A phenylalanine on a helix of the target, a bacterial SirA family protein, offers its ring to the CDR3 loop of a nanobody. Around it lie tyrosines, acidic side chains and loops bearing arginines.

The target sequence: MNTDPEFLLLIKSAGIGDGEPDLGEKLMKAFLSTLLDSKRIPARLVFLSSGVFLTTRGSPVLDLLQQFEQAGSQILSCGTCLEYYQRKDALLIGEPTNMRDTVDAMLSFSRVVTP

The starting nanobody: EVQLVESGGGLVQAGGSLRLFCAASGFTFDDYFMAWLRQAPGKRREWVADIDSDGGAEYADSVKDRFTISRDNAKNTVSLQMNSLKPEDTAIYFCARVSEASLPAIVRGSLEGAYWGQGTQVTVSS

Here is the predicted structure of the unmutated complex.
């Protein structure tokens, strides 16, 4: 189990880019798969806004996120976002978090990647 | 052509029950999420429930424990069992075909990327 304690992955959307949702989903899958294969595993993944659809029922990347968790990553989802999307009971991986902890993490990790 | 036809609506007294049905055709039913949305007069359309291809379901907080979404992949149908109905459940109910990529929009009440039928009216009297 080797995660990079300086690496926070901050995912702010269900997909990558502001274009077509299906392309954005394909890009998010490719990003997570490629990152997992690179063996440069973030110590923490934080999901905000529509990104919480990646940690809840219906996620196209749940199997990939399970591999990050098995590698030792802490997976956290914005509680306010889960409540907004009425998905708080649909969380399948990780735990809820809040904005205070999210800001603290963003200020404490030396490498914050947001795809 | 994608077709979704809702039925089963009607007038019911508060505390009563209705079961809505949606017949789907024109696509590979097993590949899609299905959802129910509703729109009351003068209000924004709101998501009610969705169901994945394997039968996993999610519900809006306002209907949780009162409504049950189900699907029959052999018959290409989705149903919504509505119990303990309240006047605030009065709305036109729409069945929608939803891709995984469009699910965040549907939960916000946006129909971008979805197909939906003409709806069936549910009226709950006090």
């Amino acid at each position: 189990m080797n995660t990079d304690p300086e690496f926070l992955l901050l995912i702010k959307s269900a997909g990558i880019g502001d274009g077509e949702p299906d392309l954005g989903e394909k890009l998010m899958k490719a990003f997570l798969s490629t990152l997992l294969d690179s063996k440069r595993i973030p110590a923490r993944l934080v999901f905000l806004s529509s990104g919480v659809f990646l940690t809840t029922r219906g996620s196209p990347v749940l199997d990939l996120l399970q591999q990050f968790e098995q590698a030792g990553s802490q997976i956290l989802s914005c509680g306010t976002c889960l409540e907004y999307y009425q998905r708080k009971d649909a969380l399948l991986i990780g735990e809820p978090t809040n904005m205070r902890d999210t800001v603290d993490a963003m200020l404490s990790f030396s490498r914050v990647v947001t795809p | 052509e994608v077709q979704l036809v809702e039925s089963g609506g009607g007038l019911v007294q508060a505390g009563g029950s209705l079961r809505l049905f949606c017949a789907a055709s024109g696509f590979t039913f097993d590949d899609y999420f299905m959802a129910w949305l509703r729109q009351a007069p003068g209000k924004r359309r709101e998501w009610v429930a969705d169901i994945d291809s394997d039968g996993g379901a999610e519900y809006a907080d306002s209907v949780k424990d009162r409504f049950t979404i189900s699907r029959d992949n052999a018959k290409n149908t989705v149903s919504l069992q509505m119990n303990s109905l309240k006047p605030e459940d009065t709305a036109i109910y729409f069945c929608a075909r939803v891709s995984e990529a469009s699910l965040p929009a549907i939960v916000r009440g946006s129909l971008e990327g979805a197909y939906w039928g003409q709806g069936t009216q549910v009226t709950v009297s006090s």

Nothing here is measured in the laboratory; structures and binding effects alike are computed predictions. Each mutant is compared with the parent, the best design up to that point. Numbering runs sequentially along each chain and follows no antibody scheme.

## P104G

The nanobody's Pro104, in CDR3, rests against that target phenylalanine, Phe53. Is P104G neutral as far as binding goes?

No, it is predicted to be detrimental, and the parent stays. The mutant has no reliably modelled pose. Glycine probably costs the loop both a nonpolar surface and the stiffness of proline.

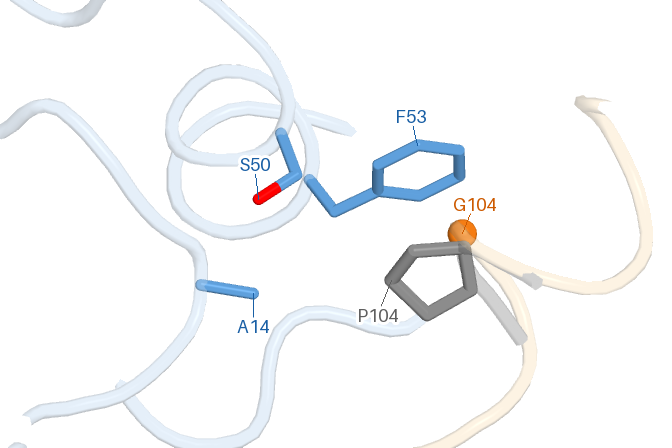
P104G, laid onto the parent's pose near target Ala14, Ser50 and Phe53, with the old residue gray, the new one orange and the target's residues blue. Dashes in these pictures mark polar contacts in a single prediction; the text goes by what most predictions agree on, which may be fewer bonds.

## D52E

Asp52 in CDR2 only grazes target Arg57. Does D52E make a better or a worse binder?

A worse one, by prediction, so aspartate stays. The charge is unchanged and the side chain just one carbon longer. With no dependable pose for the mutant, the contacts cannot explain the loss.

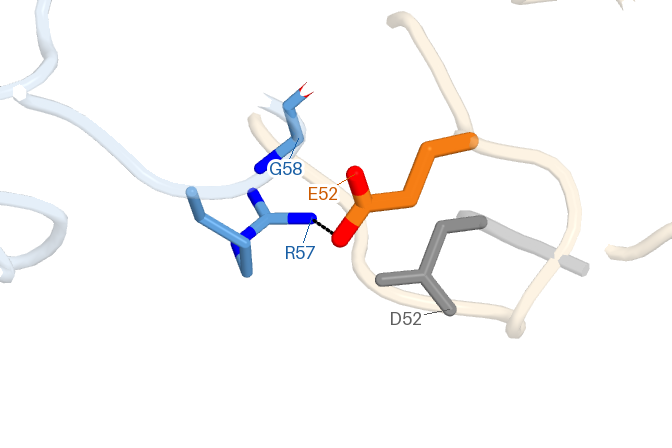
D52E beside target Arg57 and Gly58.

## E100H

Glu100 in CDR3 sits close to another negative charge, target Glu25. Would E100H count as an affinity-maturing mutation?

No, it erodes predicted affinity and is dropped. Where the histidine would sit is uncertain, but removing the like charge is apparently not enough.

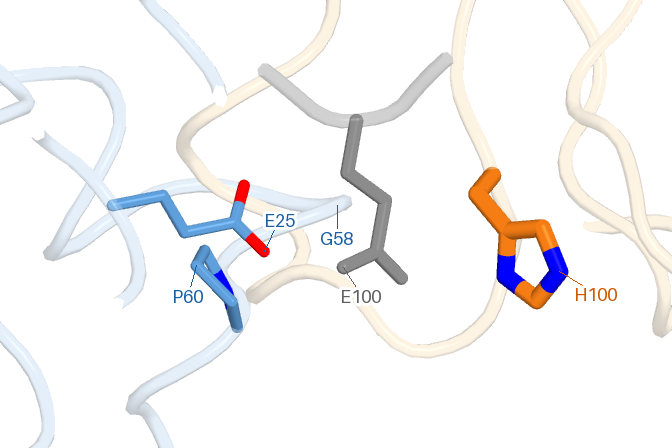
E100H, laid onto the parent's pose, with target Glu25, Gly58 and Pro60.

## F33L and R108L

Phe33 in CDR1 lies against target Gly58, and Arg108 in CDR3 against target Tyr85. If we make F33L and R108L, do we lose affinity?

No, the predicted gain is large, and this mutant becomes the parent. Leu108 touches both Tyr84 and Tyr85 of the target, while Leu33 makes no lasting contact. Framework Asp61 also settles against target Gln86. Leucine plausibly suits the aromatic pair better than a charged arginine, though the gain cannot be assigned to either mutation alone.

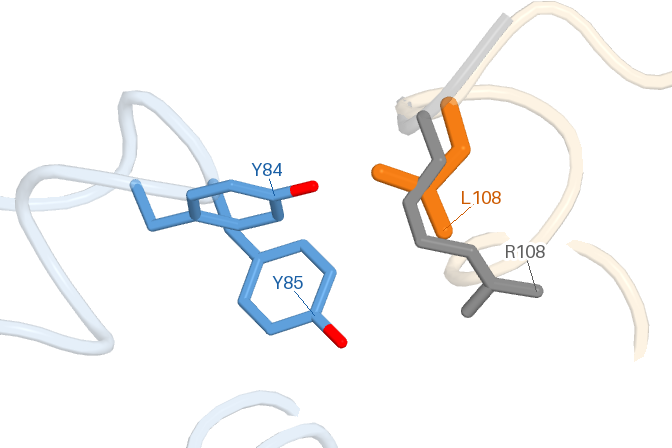
R108L with target Tyr84 and Tyr85.

## E58N

Glu58 in CDR2 forms a salt bridge with target Arg57 and also touches target Arg87 and Ala90. Does the E58N mutant bind less well than the parent?

No, it is predicted to bind better, and it is carried forward. Asn58 hydrogen-bonds to both the backbone and side chain of Arg57 while staying against both arginines. The backbone of the nanobody's Ala57 gains a hydrogen bond to Arg57 too, and its Pro104 reaches target Ser50. This close polar network seems to be worth more than the salt bridge.

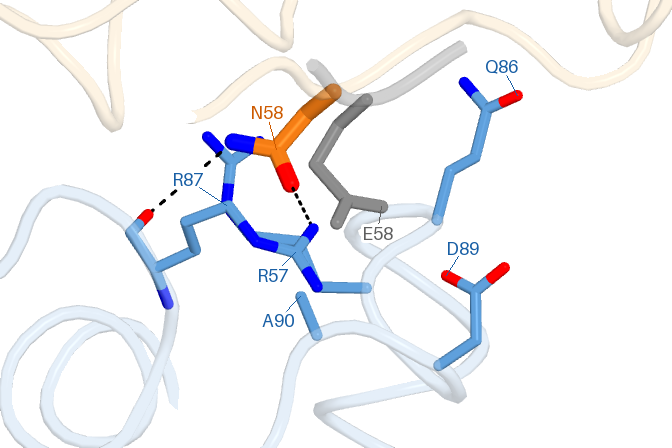
E58N among target Arg57, Gln86, Arg87, Asp89 and Ala90.

## Y59H and A101H

Tyr59 in CDR2 brushes target Gln86. Ala101 in CDR3 touches target Pro21 and Glu25, with a backbone hydrogen bond to the latter. Briefly, what do Y59H and A101H do to binding?

Little, as modelled, and neither is kept. His59 still only brushes Gln86. His101 retains alanine's contacts and adds target Asp22, while the nanobody's Pro104 leaves target Ser50. These small shifts may offset each other.

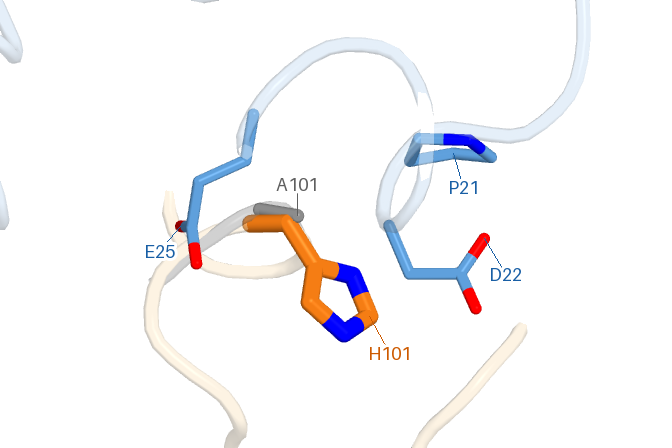
A101H with target Pro21, Asp22 and Glu25.

## A101H and L108D

The parent's Ala101 still sits by target Pro21 and Glu25, and its Leu108 by target Tyr84 and Tyr85. Is A101H with L108D a neutral change?

No, it is predicted to be severely detrimental, so the parent stands. His101 makes the same contacts as before, while Asp108 trades the packing on both tyrosines for a hydrogen bond to Tyr84. A charge probably fits poorly on this aromatic surface. The earlier tolerance of A101H supports that reading, though neither mutation is tested alone.

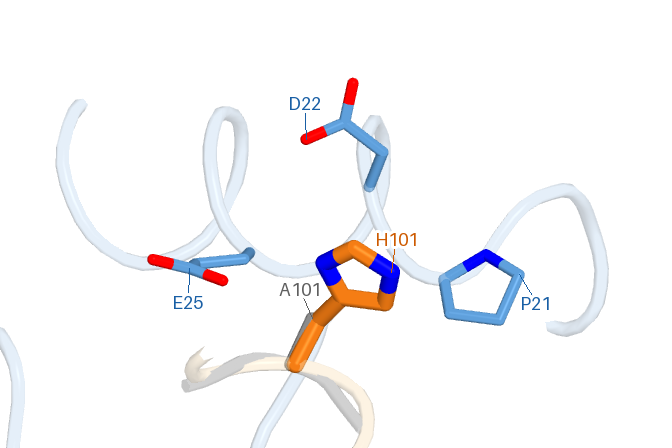
A101H in this mutant, beside target Pro21, Asp22 and Glu25.

## E100F

The parent's Glu100 touches target Pro60 and remains near the like charge of target Glu25. Would you expect a better or a worse binder from E100F?

The prediction is a better binder, and it becomes the parent. Phe100 nestles among target Ala14, Glu25, Phe53, Leu54, Gly58, Ser59 and Pro60. Elsewhere on the nanobody, Asp52 gains contact with Gly58, while Asp61 and Ala101 lose their packing against Gln86 and Glu25, respectively. Since histidine also removes the negative charge yet fares badly, the benefit likely comes from filling a largely nonpolar pocket with a hydrophobic ring.

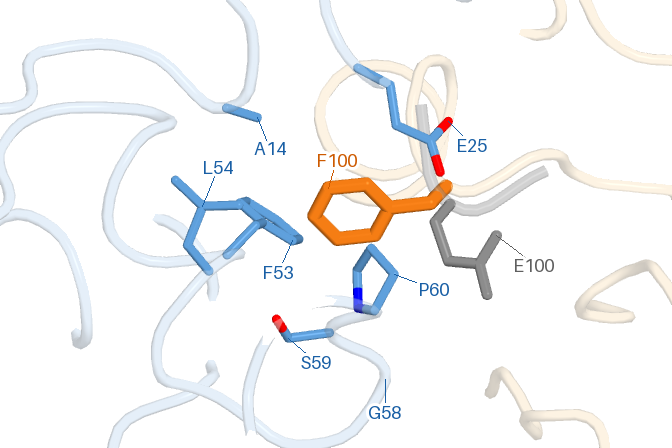
E100F with target Ala14, Glu25, Phe53, Leu54, Gly58, Ser59 and Pro60.

## A57E

Ala57 in CDR2 hydrogen-bonds through its backbone to target Arg57. Would A57E mature affinity?

No, computed affinity stays flat, and alanine remains. The backbone bond persists, and the nanobody's Asp52 gains a hydrogen bond to the backbone of target Gly58. Glu57 forms no salt bridge with the arginine, suggesting that this position works mainly through its main chain.

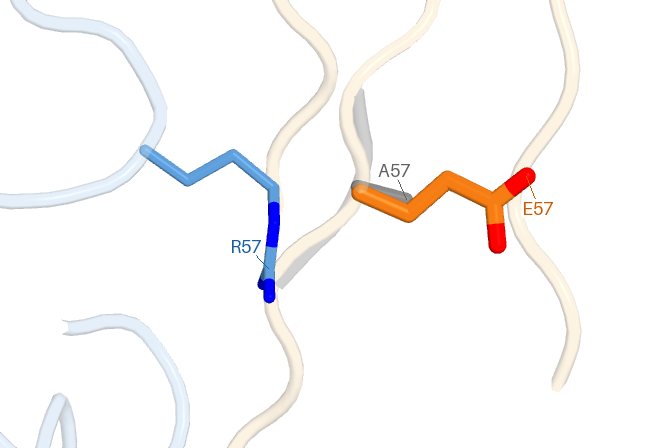
A57E next to target Arg57.

## N58L

The parent's Asn58 hydrogen-bonds to target Arg57 and leans on target Arg87. If we make N58L, do we lose affinity?

Yes, predicted affinity falls, so asparagine stays. Leu58 touches both arginines and target Ala90, but its side chain cannot form hydrogen bonds, and the backbone bond from the nanobody's Ala57 disappears too. A similar size is apparently no substitute for the amide.

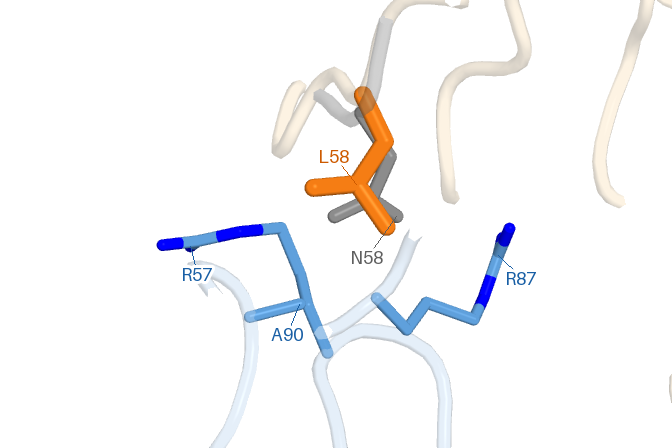
N58L with target Arg57, Arg87 and Ala90.

## G56D and L103F

Gly56 in CDR2 scarcely reaches target Arg57, while Leu103 in CDR3 rests on target Phe53. Does the mutant with G56D and L103F bind less well than the parent?

Yes, less well by prediction, and it is set aside. Asp56 now touches Arg57, and Phe103 spans target Phe53 and Arg87. The nanobody's Asn58 loses its hydrogen bonds to Arg57 and bonds to the backbone of target Gln86 instead. That disruption may explain the loss, and either mutation could cause it.

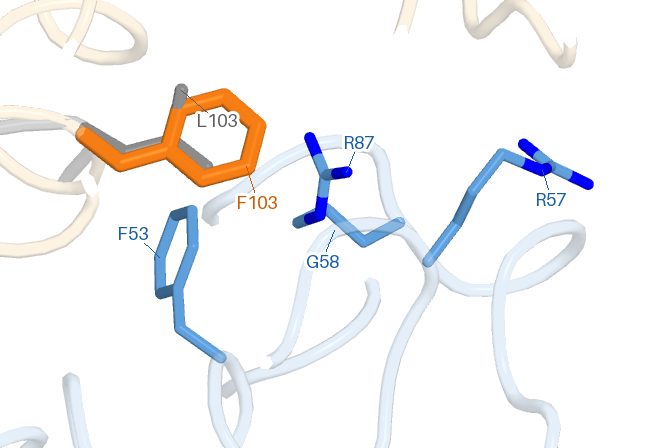
L103F with target Phe53, Arg57, Gly58 and Arg87.

## G56N and A101G

The parent's Gly56 lies at the edge of target Arg57, and its Ala101 touches target Pro21. In short, how do G56N and A101G affect binding?

No real effect is predicted, and the parent is retained. Asn56 meets Arg57, the Gly101 backbone bonds to target Glu25, and the nanobody's Ser99 bonds to target Asp22. Meanwhile its Phe100 loses touch with target Ala14 and Gly58, so gains and losses may roughly cancel.

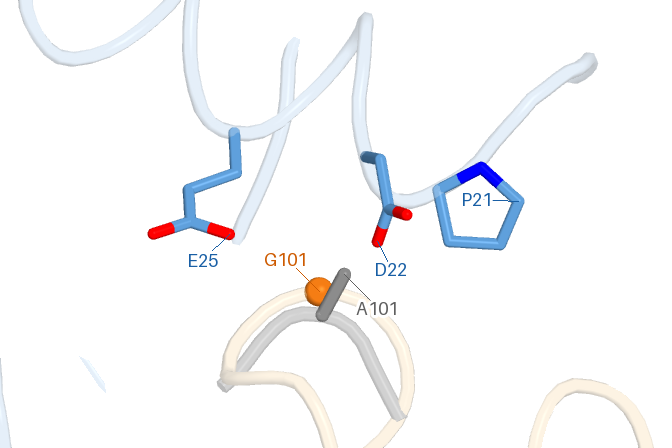
A101G with target Pro21, Asp22 and Glu25.

## L33H

Leu33 in CDR1 makes only glancing contact with target Gly58. Is L33H neutral for binding?

Yes, neutral as modelled, so leucine stays. His33 lies against Gly58 and hydrogen-bonds to its backbone. The new bond may only repay the cost of taking water away from the polar groups.

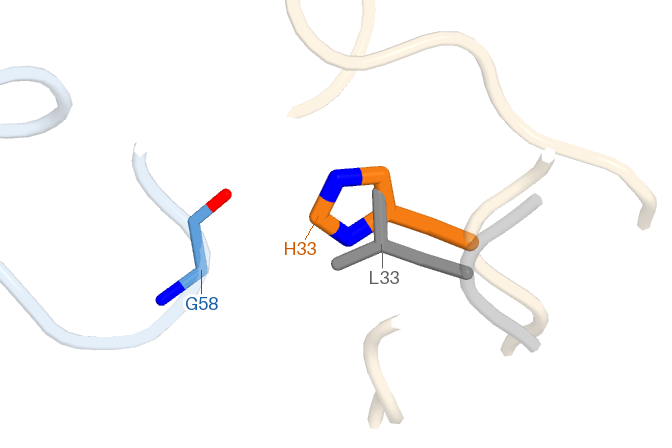
L33H beside target Gly58.

## L103N

The parent's Leu103 sits against the ring of target Phe53. Does L103N turn it into a better or a worse binder?

A far worse binder is predicted, and the mutation is dropped. Asn103 still touches Phe53 and adds a hydrogen bond to target Arg87, and further contacts appear elsewhere, so the contacts alone do not explain the fall. A likely cost is placing a polar amide where leucine covered a hydrophobic surface.

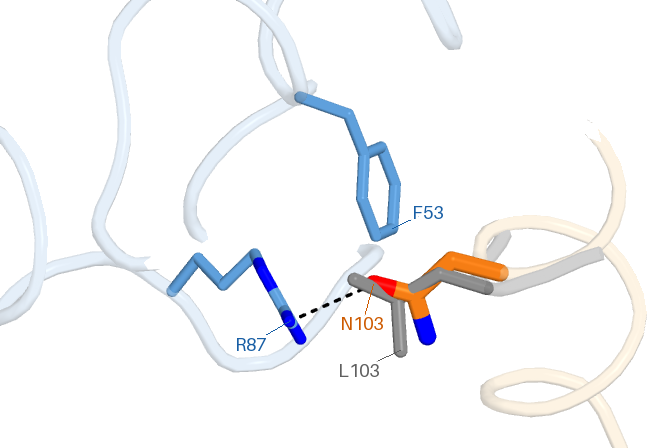
L103N with target Phe53 and Arg87.

## N58F

The parent's Asn58 sits against target Arg57 and Arg87, hydrogen-bonded to the former. Would N58F be considered affinity-maturing?

No, it sharply erodes predicted affinity and is not kept. Phe58 touches both arginines and target Ala90 without the hydrogen bonds. The nanobody's Asp52 also loses target Gly58, and its Phe100 loses target Ala14. The ring seems to share leucine's drawback and add bulk that disturbs the wider interface.

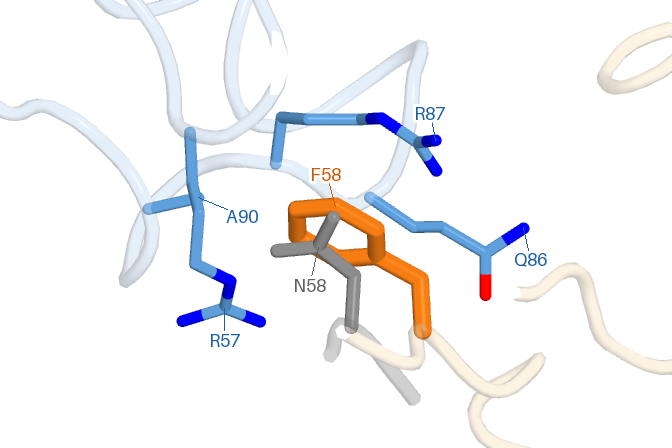
N58F among target Arg57, Gln86, Arg87 and Ala90.

## F100P

The parent's Phe100 fills the pocket beside target Phe53 and Leu54. Do we lose affinity with F100P?

Yes, computed affinity falls, and phenylalanine stays. Pro100 reaches only target Glu25 and Pro60. It probably leaves much of the pocket empty and may also constrain the loop.

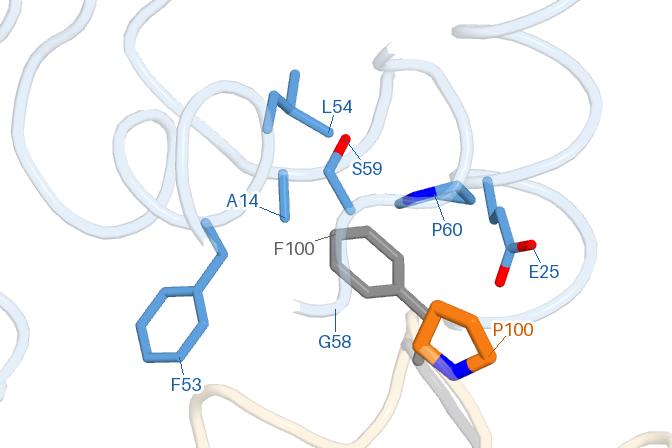
F100P with target Ala14, Glu25, Phe53, Leu54, Gly58, Ser59 and Pro60.

## Which design ranks highest?

The nanobody carrying F33L, E58N, E100F and R108L is predicted to bind far better than the start, with a confidently modelled interface.

Its sequence: EVQLVESGGGLVQAGGSLRLFCAASGFTFDDYLMAWLRQAPGKRREWVADIDSDGGANYADSVKDRFTISRDNAKNTVSLQMNSLKPEDTAIYFCARVSFASLPAIVLGSLEGAYWGQGTQVTVSS

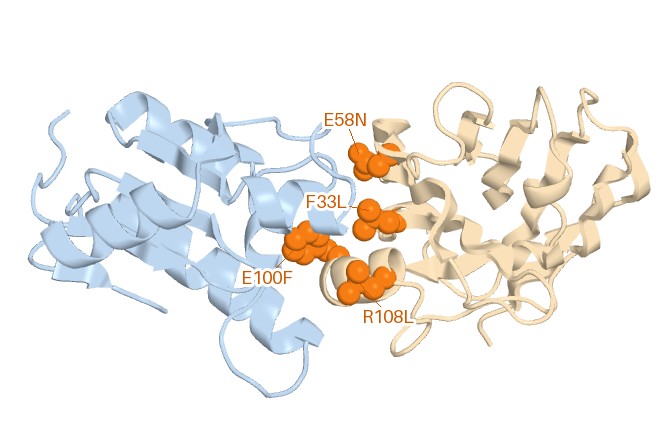
The whole final complex, with the target pale blue, the nanobody pale orange and the side chains that differ from the start as orange spheres.

## What does this target want from a binder?

The predictions favor a hydrophobic CDR3. Its Phe100 fills the pocket bordered by target Phe53, Leu54 and Pro60. Its Leu103, Pro104 and Val107 gather around Phe53, and its Leu108 covers target Tyr84 and Tyr85.

In CDR2 they favor a compact polar side chain, with Asn58 and the Ala57 backbone hydrogen-bonding to target Arg57. Salt bridges from the nanobody's Asp50 and Lys64 to target Arg87 and Asp89, respectively, also feature, though no mutant tests them. Nanobody positions 33, 57, 59 and 101 appear more forgiving.

The predictions argue against hydrophobic residues at binder position 58, histidine or proline at 100, asparagine at 103, glycine at 104, glutamate at 52 and probably a charge at 108. An added hydrogen bond is not expected to make up for a lost hydrophobic side chain on this target's aromatic surface.